Interviewer: The target is an ABM domain-containing protein: MFVICNRIPVAKGHEAEFERLFLERDDSQSQHPLKSFPGFIRNDILRPTREEPYVVLTYWDSKEDFEAWTNSESFREAHRGRGRSEIFAGHPNLEIHEVIKSVVRA

The starting nanobody, numbered sequentially along its chain, is: QVQLQESGGGLVQAGGSLRLSCAASGSNFRVLQWTWYRQAPGKQREWVATMEPGGYTIYASSVEGRFTLSRDNAKNTVYLQMNSLKPEDTAVYYCNLQTWDGDYWGQGTQVTVSS

Here is the predicted structure of the unmutated complex.
Amino acid sequence: MFVICNRIPVAKGHEAEFERLFLERDDSQSQHPLKSFPGFIRNDILRPTREEPYVVLTYWDSKEDFEAWTNSESFREAHRGRGRSEIFAGHPNLEIHEVIKSVVRA
Amino acid sequence: QVQLQESGGGLVQAGGSLRLSCAASGSNFRVLQWTWYRQAPGKQREWVATMEPGGYTIYASSVEGRFTLSRDNAKNTVYLQMNSLKPEDTAVYYCNLQTWDGDYWGQGTQVTVSS
Repeated sequence: MFVICNRIPVAKGHEAEFERLFLERDDSQSQHPLKSFPGFIRNDILRPTREEPYVVLTYWDSKEDFEAWTNSESFREAHRGRGRSEIFAGHPNLEIHEVIKSVVRA
Repeated sequence: QVQLQESGGGLVQAGGSLRLSCAASGSNFRVLQWTWYRQAPGKQREWVATMEPGGYTIYASSVEGRFTLSRDNAKNTVYLQMNSLKPEDTAVYYCNLQTWDGDYWGQGTQVTVSS
């Protein structure tokens, strides 16, 4: 299992706009593009509690499954109209980790 | 191993345009992310624009609306179209490529915008 971690620096004062762009795409009102994609496991959007960037975590069965998604029309549809501009304080930083241990509540 | 070749820099008058290219060569690499940075003499390196996986683009506010990223996947090449250039855009422009197996940098191409 792999996790794709995208660290997104959001400009001070633009947090609400960023969250509106990412949180207002409600899965209950429209089909979430990831839910049916092969190898997708989970997506979390993390709000910083201090000066850290926002973090988007996406969990996949394999690196190949993530790569297939990024090359898909489903990916392009999910990212159409995602803003340019002053909401970002810097470039997103993409990190890839293999999950070697998980503990979940029953 | 991946090598990057930047090109398209030069001297241009304010209000003009340039198109930078960054071509990646090598075997069995898979692109994750392209980023352009720039560095003016005596200043810190500054982010310009990023192409995320799948072709989604984001820009620094100082260049948004004037610069456009695009790519040619068949040639493993990213382009930076720079329009309405200003003297403040004068810098060495660097291409960075993140792949599944490593990060790579070009040697830079000089852009000089005269007033």

All structures and binding effects here are computed predictions, not laboratory measurements.

What happens with Leu32→Trp and Glu52→Ala in the binder?

Designer: Predicted binding stays about the same. In CDR1, Trp32 keeps target Leu94 but trades Ile96 for Phe66 and Thr70. In CDR2, the short Ala52 no longer reaches target Pro92. Gains and losses may cancel, and the starting design remains our template.

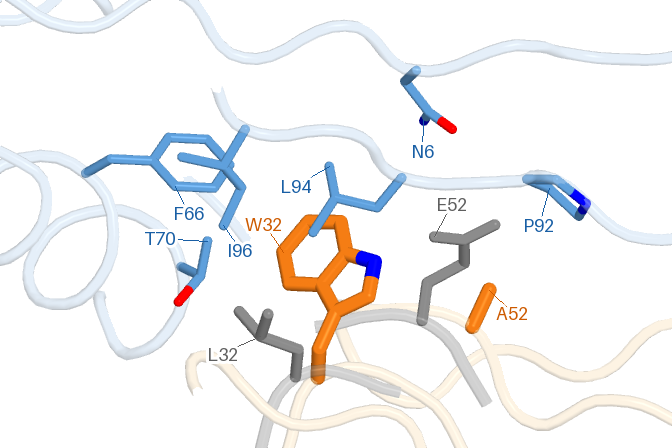
Leu32→Trp and Glu52→Ala, with old side chains gray, new ones orange, and target residues including Phe66, Pro92 and Leu94 blue. These views use one predicted model apiece and draw its polar contacts as dashes; the text counts only contacts that most of the models share.

Interviewer: What about Glu52→Tyr with Tyr56→Arg, both in CDR2?

Designer: This candidate is expected to be a weaker binder. The original residues touch target Pro92, His79 and Arg82, but the new placement is too uncertain to explain the decline.

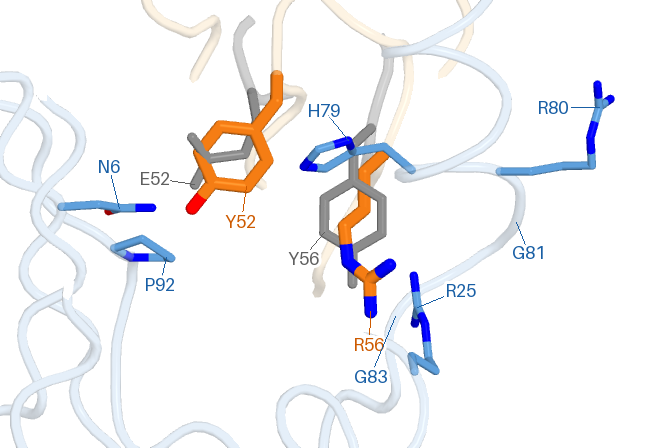
Glu52→Tyr and Tyr56→Arg with target Asn6, His79 and Pro92.

Interviewer: And Pro53→Ile with Tyr59→Ser in that loop?

Designer: Little change in binding is predicted. Ile53 keeps target Thr70 and swaps one hydrophobic partner, Leu94, for another, Phe66. Either residue at binder position 59 only grazes target Ser85. The template stands.

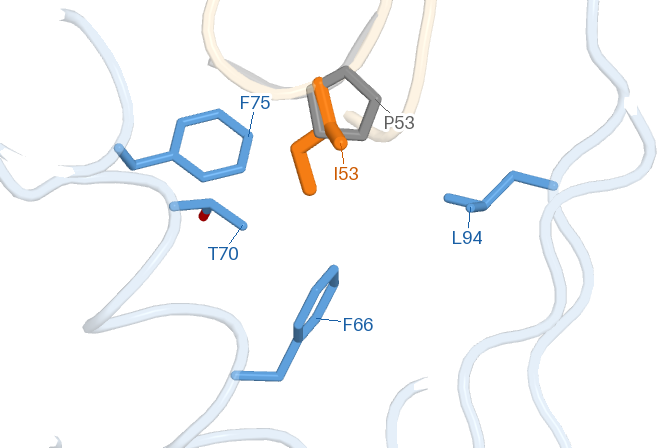
Pro53→Ile with target Phe66, Thr70, Phe75 and Leu94.

Interviewer: How do Arg30→Tyr, Glu52→Trp and Tyr59→Met fare?

Designer: They leave predicted binding essentially level, so none is kept. In CDR1, Tyr30 replaces a salt bridge to target Glu67 with packing there and a hydrogen bond to Thr70. Trp52 reaches target Asn6 and Ile8 as well as Pro92, while Met59 stays peripheral.

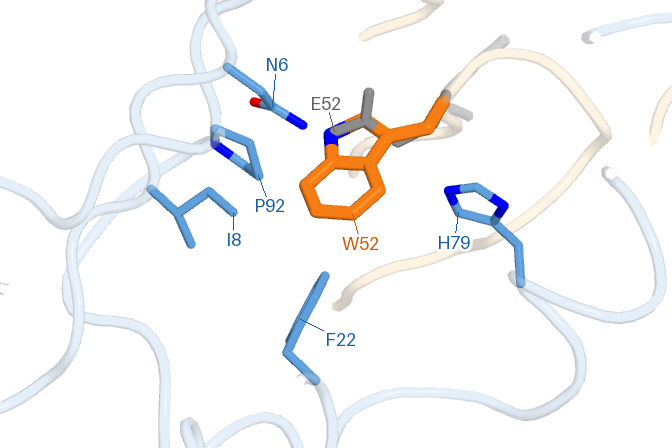
Glu52→Trp with target Asn6, Ile8 and Pro92.

Interviewer: What about Tyr56→Ile and Gln98→Lys?

Designer: The pair is predicted to improve binding, and both enter the template. Ile56 keeps target His79 and exchanges Arg82 for Phe75, a natural partner for a branched hydrocarbon. In CDR3, Lys98 preserves the hydrogen bond to target Leu94's backbone, rests against that residue and adds a hydrogen bond to Asn93. Either change could be responsible.

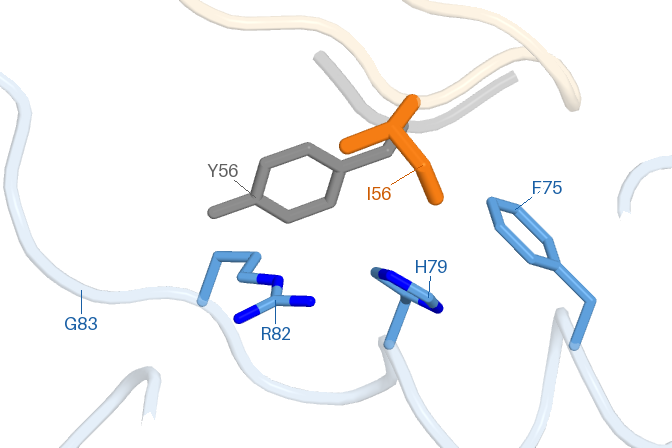
Tyr56→Ile with target Phe75, His79 and Arg82.

Interviewer: From there, what do Arg30→Lys, Ile56→Val and Thr99→Gln do?

Designer: They are predicted to impair binding greatly. In this template Arg30 forms salt bridges with target Glu64 and Glu67, whereas Lys30 reaches only Glu67. The shorter Val56 loses target Phe75, and Gln99 in CDR3 finds no lasting partner. Thinner packing and reduced charge pairing may both contribute.

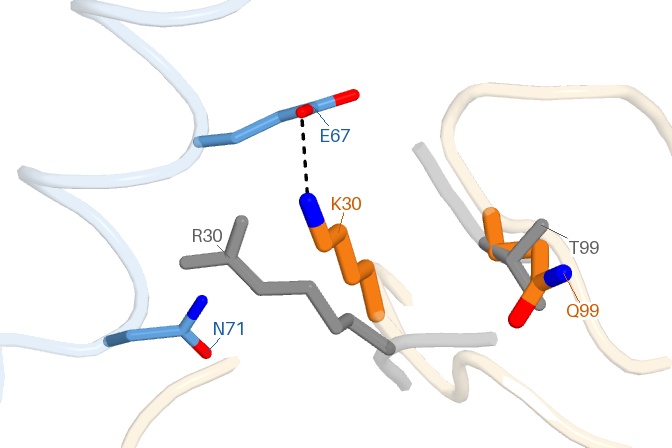
Arg30→Lys and Thr99→Gln with target Glu67 and Asn71, the old binder overlaid on the new pose.

Interviewer: And Glu52→Asn, Gly102→Ala and Asp103→Glu?

Designer: This candidate is expected to be a much stronger binder and becomes the template. Glu52 contacts target Asn6 and Pro92, while the neutral Asn52 lies against Phe75. Elsewhere, binder Gln33 gains a hydrogen bond to target Leu94's backbone, and binder Leu32 and Thr50 gain packing against target Glu95 and His91, respectively. The changed CDR3 positions make no stable contact before or after, which points toward Asn52 without isolating it.

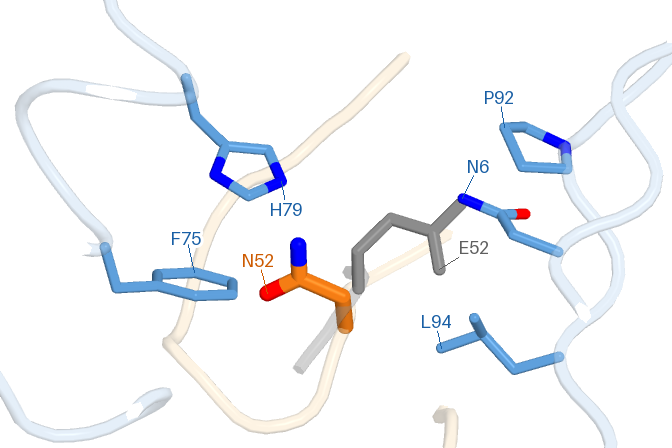
Glu52→Asn with target Asn6, Phe75 and Pro92.

Interviewer: What follows from Gly54→Thr, Ile58→Lys and Tyr59→Lys in CDR2?

Designer: A far weaker binder is expected. Gly54 and Tyr59 only brush the target, but Ile58 sits against its Phe88 and Pro92. A charge may suit that nonpolar patch poorly, though there is no reliable pose to confirm it.

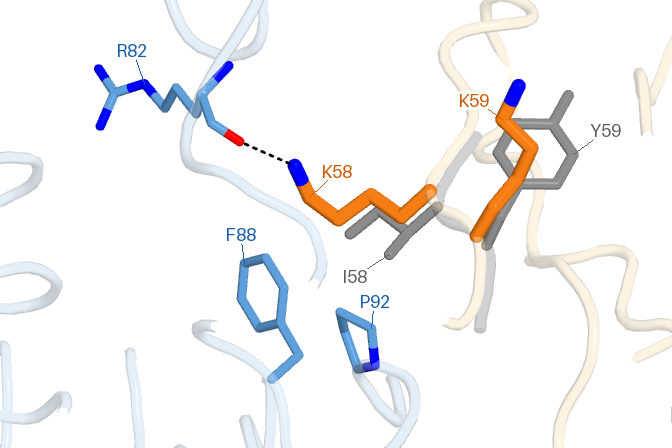
Ile58→Lys and Tyr59→Lys with target Arg82, Phe88 and Pro92.

Interviewer: How about Asn52→Glu with Ile56→Phe?

Designer: Together they are predicted to impair binding sharply. Both positions lose target Phe75: Glu52 hardly touches anything, and Phe56 keeps only His79. Since phenylalanine is also hydrophobic, shape may matter here as much as chemistry.

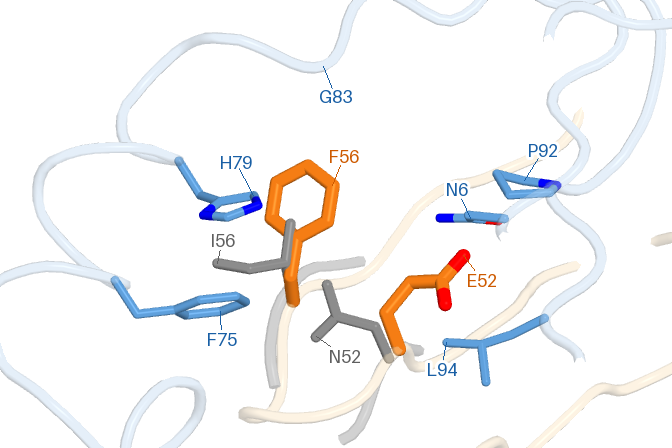
Asn52→Glu and Ile56→Phe with target Phe75, His79 and Pro92.

Interviewer: And Gln33→Glu, Pro53→Ile and Ile56→Val?

Designer: That candidate is expected to bind much more weakly. Glu33 loses the CDR1 hydrogen bonds to the backbone of target Pro92 and Leu94, plausibly because a carboxylate cannot donate them as an amide can. Ile53 also loses target Phe66, and Val56 loses Phe75, so the cause may be shared.

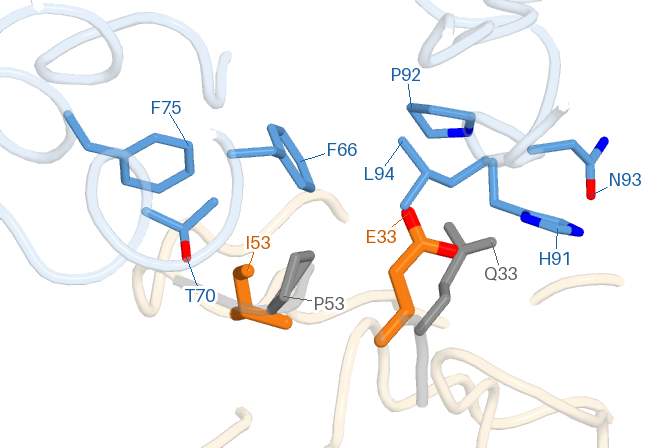
Gln33→Glu and Pro53→Ile with target Phe66, Thr70, Pro92 and Leu94.

Interviewer: What do Pro53→His and Asp101→Gln do?

Designer: They are predicted to impair binding severely. His53 forms a hydrogen bond with target Asn71 but gives up proline's packing against Phe66 and Thr70, apparently a poor exchange. In CDR3, Gln101 loses only a glancing contact with target Lys63.

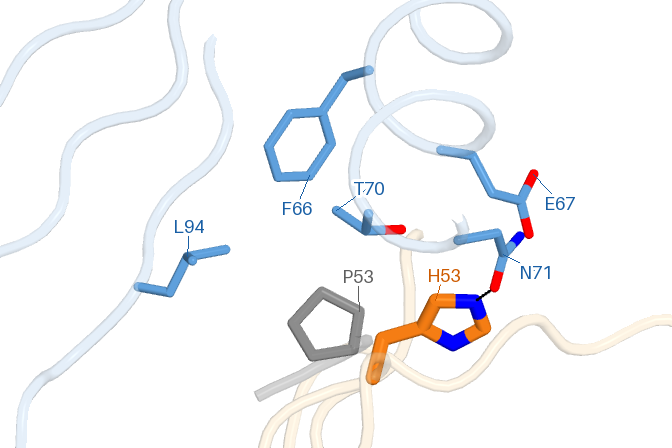
Pro53→His with target Phe66, Thr70 and Asn71.

Interviewer: What about Asn52→Asp with Asp101→Glu?

Designer: A weaker binder is expected. Asp52 still meets target Phe75, Glu101 has no stable partner, and binder Leu32 loses target Glu95. Aspartate is about asparagine's size, so negative charge beside an aromatic ring is a possible cost.

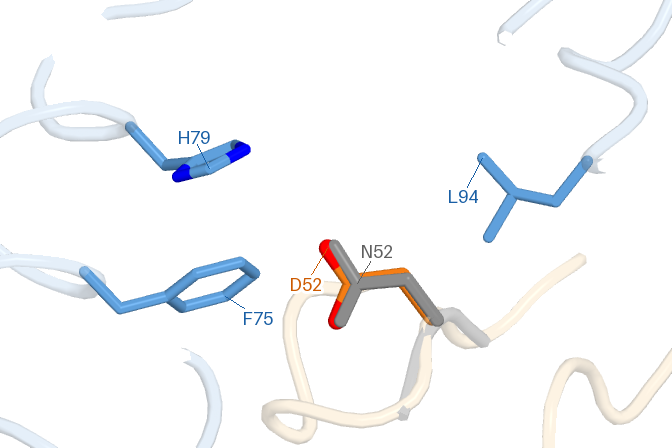
Asn52→Asp with target Phe75, His79 and Leu94.

Interviewer: And Ile56→Leu with Ile58→Val?

Designer: These are predicted to impair binding. Their own contacts don't explain it: Leu56 retains target Phe75 and His79, and Val58 retains Phe88 and Pro92. Binder Leu32, Thr50 and Asn52 lose packing, however, suggesting that the fit shifts.

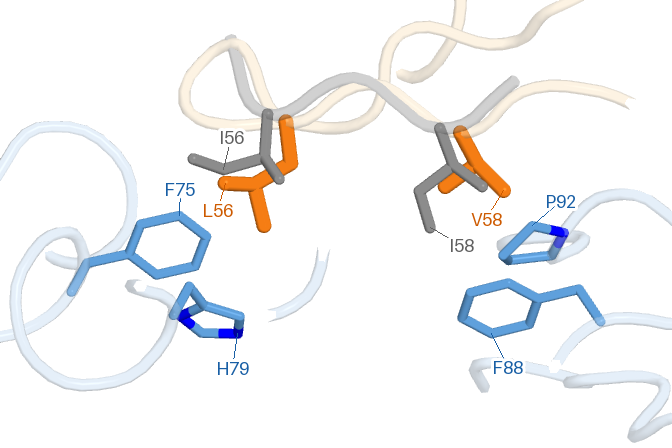
Ile56→Leu and Ile58→Val with target Phe75, His79, Phe88 and Pro92.

Interviewer: How do Arg30→Lys, Gly54→His and Ile58→Val fare?

Designer: The result is expected to be a much weaker binder. Lys30 and Val58 keep their partners, and His54 adds hydrogen bonds and packing at target Thr70 and Asn71. Yet binder Pro53 loses target Phe66, and binder Leu32 and Thr50 also lose contacts. Bulk in place of glycine may unsettle the loop.

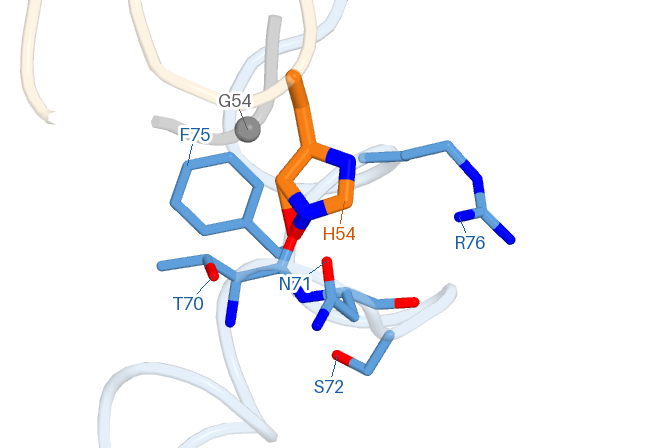
Gly54→His with target Thr70, Asn71 and Phe75.

Interviewer: What about Pro53→Met and Asp101→Trp?

Designer: They are predicted to impair binding substantially. Met53 keeps target Phe66 and Thr70, and Trp101 leans on target Lys63, but binder Ile56 loses target Phe75. Proline's ring may help shape CDR2, although the tryptophan could also be disruptive.

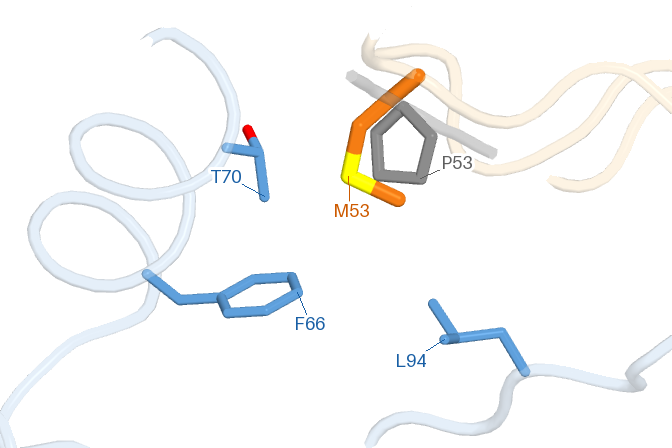
Pro53→Met with target Phe66, Thr70 and Leu94.

Interviewer: And Arg30→Phe with Leu32→Asp?

Designer: This candidate is expected to be a far weaker binder. Phe30 touches target Glu67 but cannot form a salt bridge. Asp32 loses leucine's packing along target Leu94, Glu95 and Ile96, a hydrophobic and acidic stretch that probably disfavors a carboxylate.

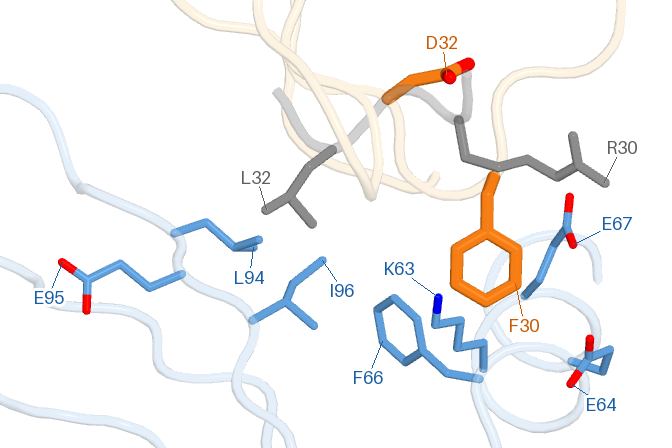
Arg30→Phe and Leu32→Asp with target Glu67, Leu94, Glu95 and Ile96.

Interviewer: Which design comes out best overall?

Designer: The template carrying Glu52→Asn, Tyr56→Ile, Gln98→Lys, Gly102→Ala and Asp103→Glu. It is expected to be a much stronger binder than the start, and its interface is modelled with confidence.

Its sequence is: QVQLQESGGGLVQAGGSLRLSCAASGSNFRVLQWTWYRQAPGKQREWVATMNPGGITIYASSVEGRFTLSRDNAKNTVYLQMNSLKPEDTAVYYCNLKTWDAEYWGQGTQVTVSS

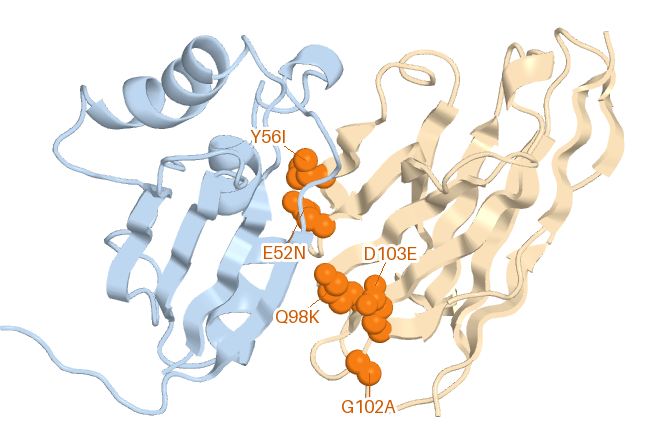
The final complex, with the target pale blue, the binder pale orange and side chains that differ from the start as orange spheres.

Interviewer: So what does this target want from a binder?

Designer: The predictions favor compact packing from CDR2: Pro53 against target Phe66 and Thr70, neutral Asn52 and branched Ile56 against target Phe75, and Ile58 against target Phe88 and Pro92. Along the target's Pro92 to Ile96 stretch, they favor hydrogen bond donors, binder Gln33 and Lys98, alongside hydrophobic Leu32 and Trp100. Binder Arg30 supplies a positive partner for target Glu67, while binder Tyr37, Trp47 and Thr50, never varied here, surround target His91.

The predictions argue against acids at binder positions 32, 33 and 52, lysine at 58, and enlarging Gly54. Even conservative replacements of Ile56 and Ile58 accompany weaker predicted binding. Because changes come in groups, these preferences are inferences, but a new contact seems of little use when the surrounding fit loosens.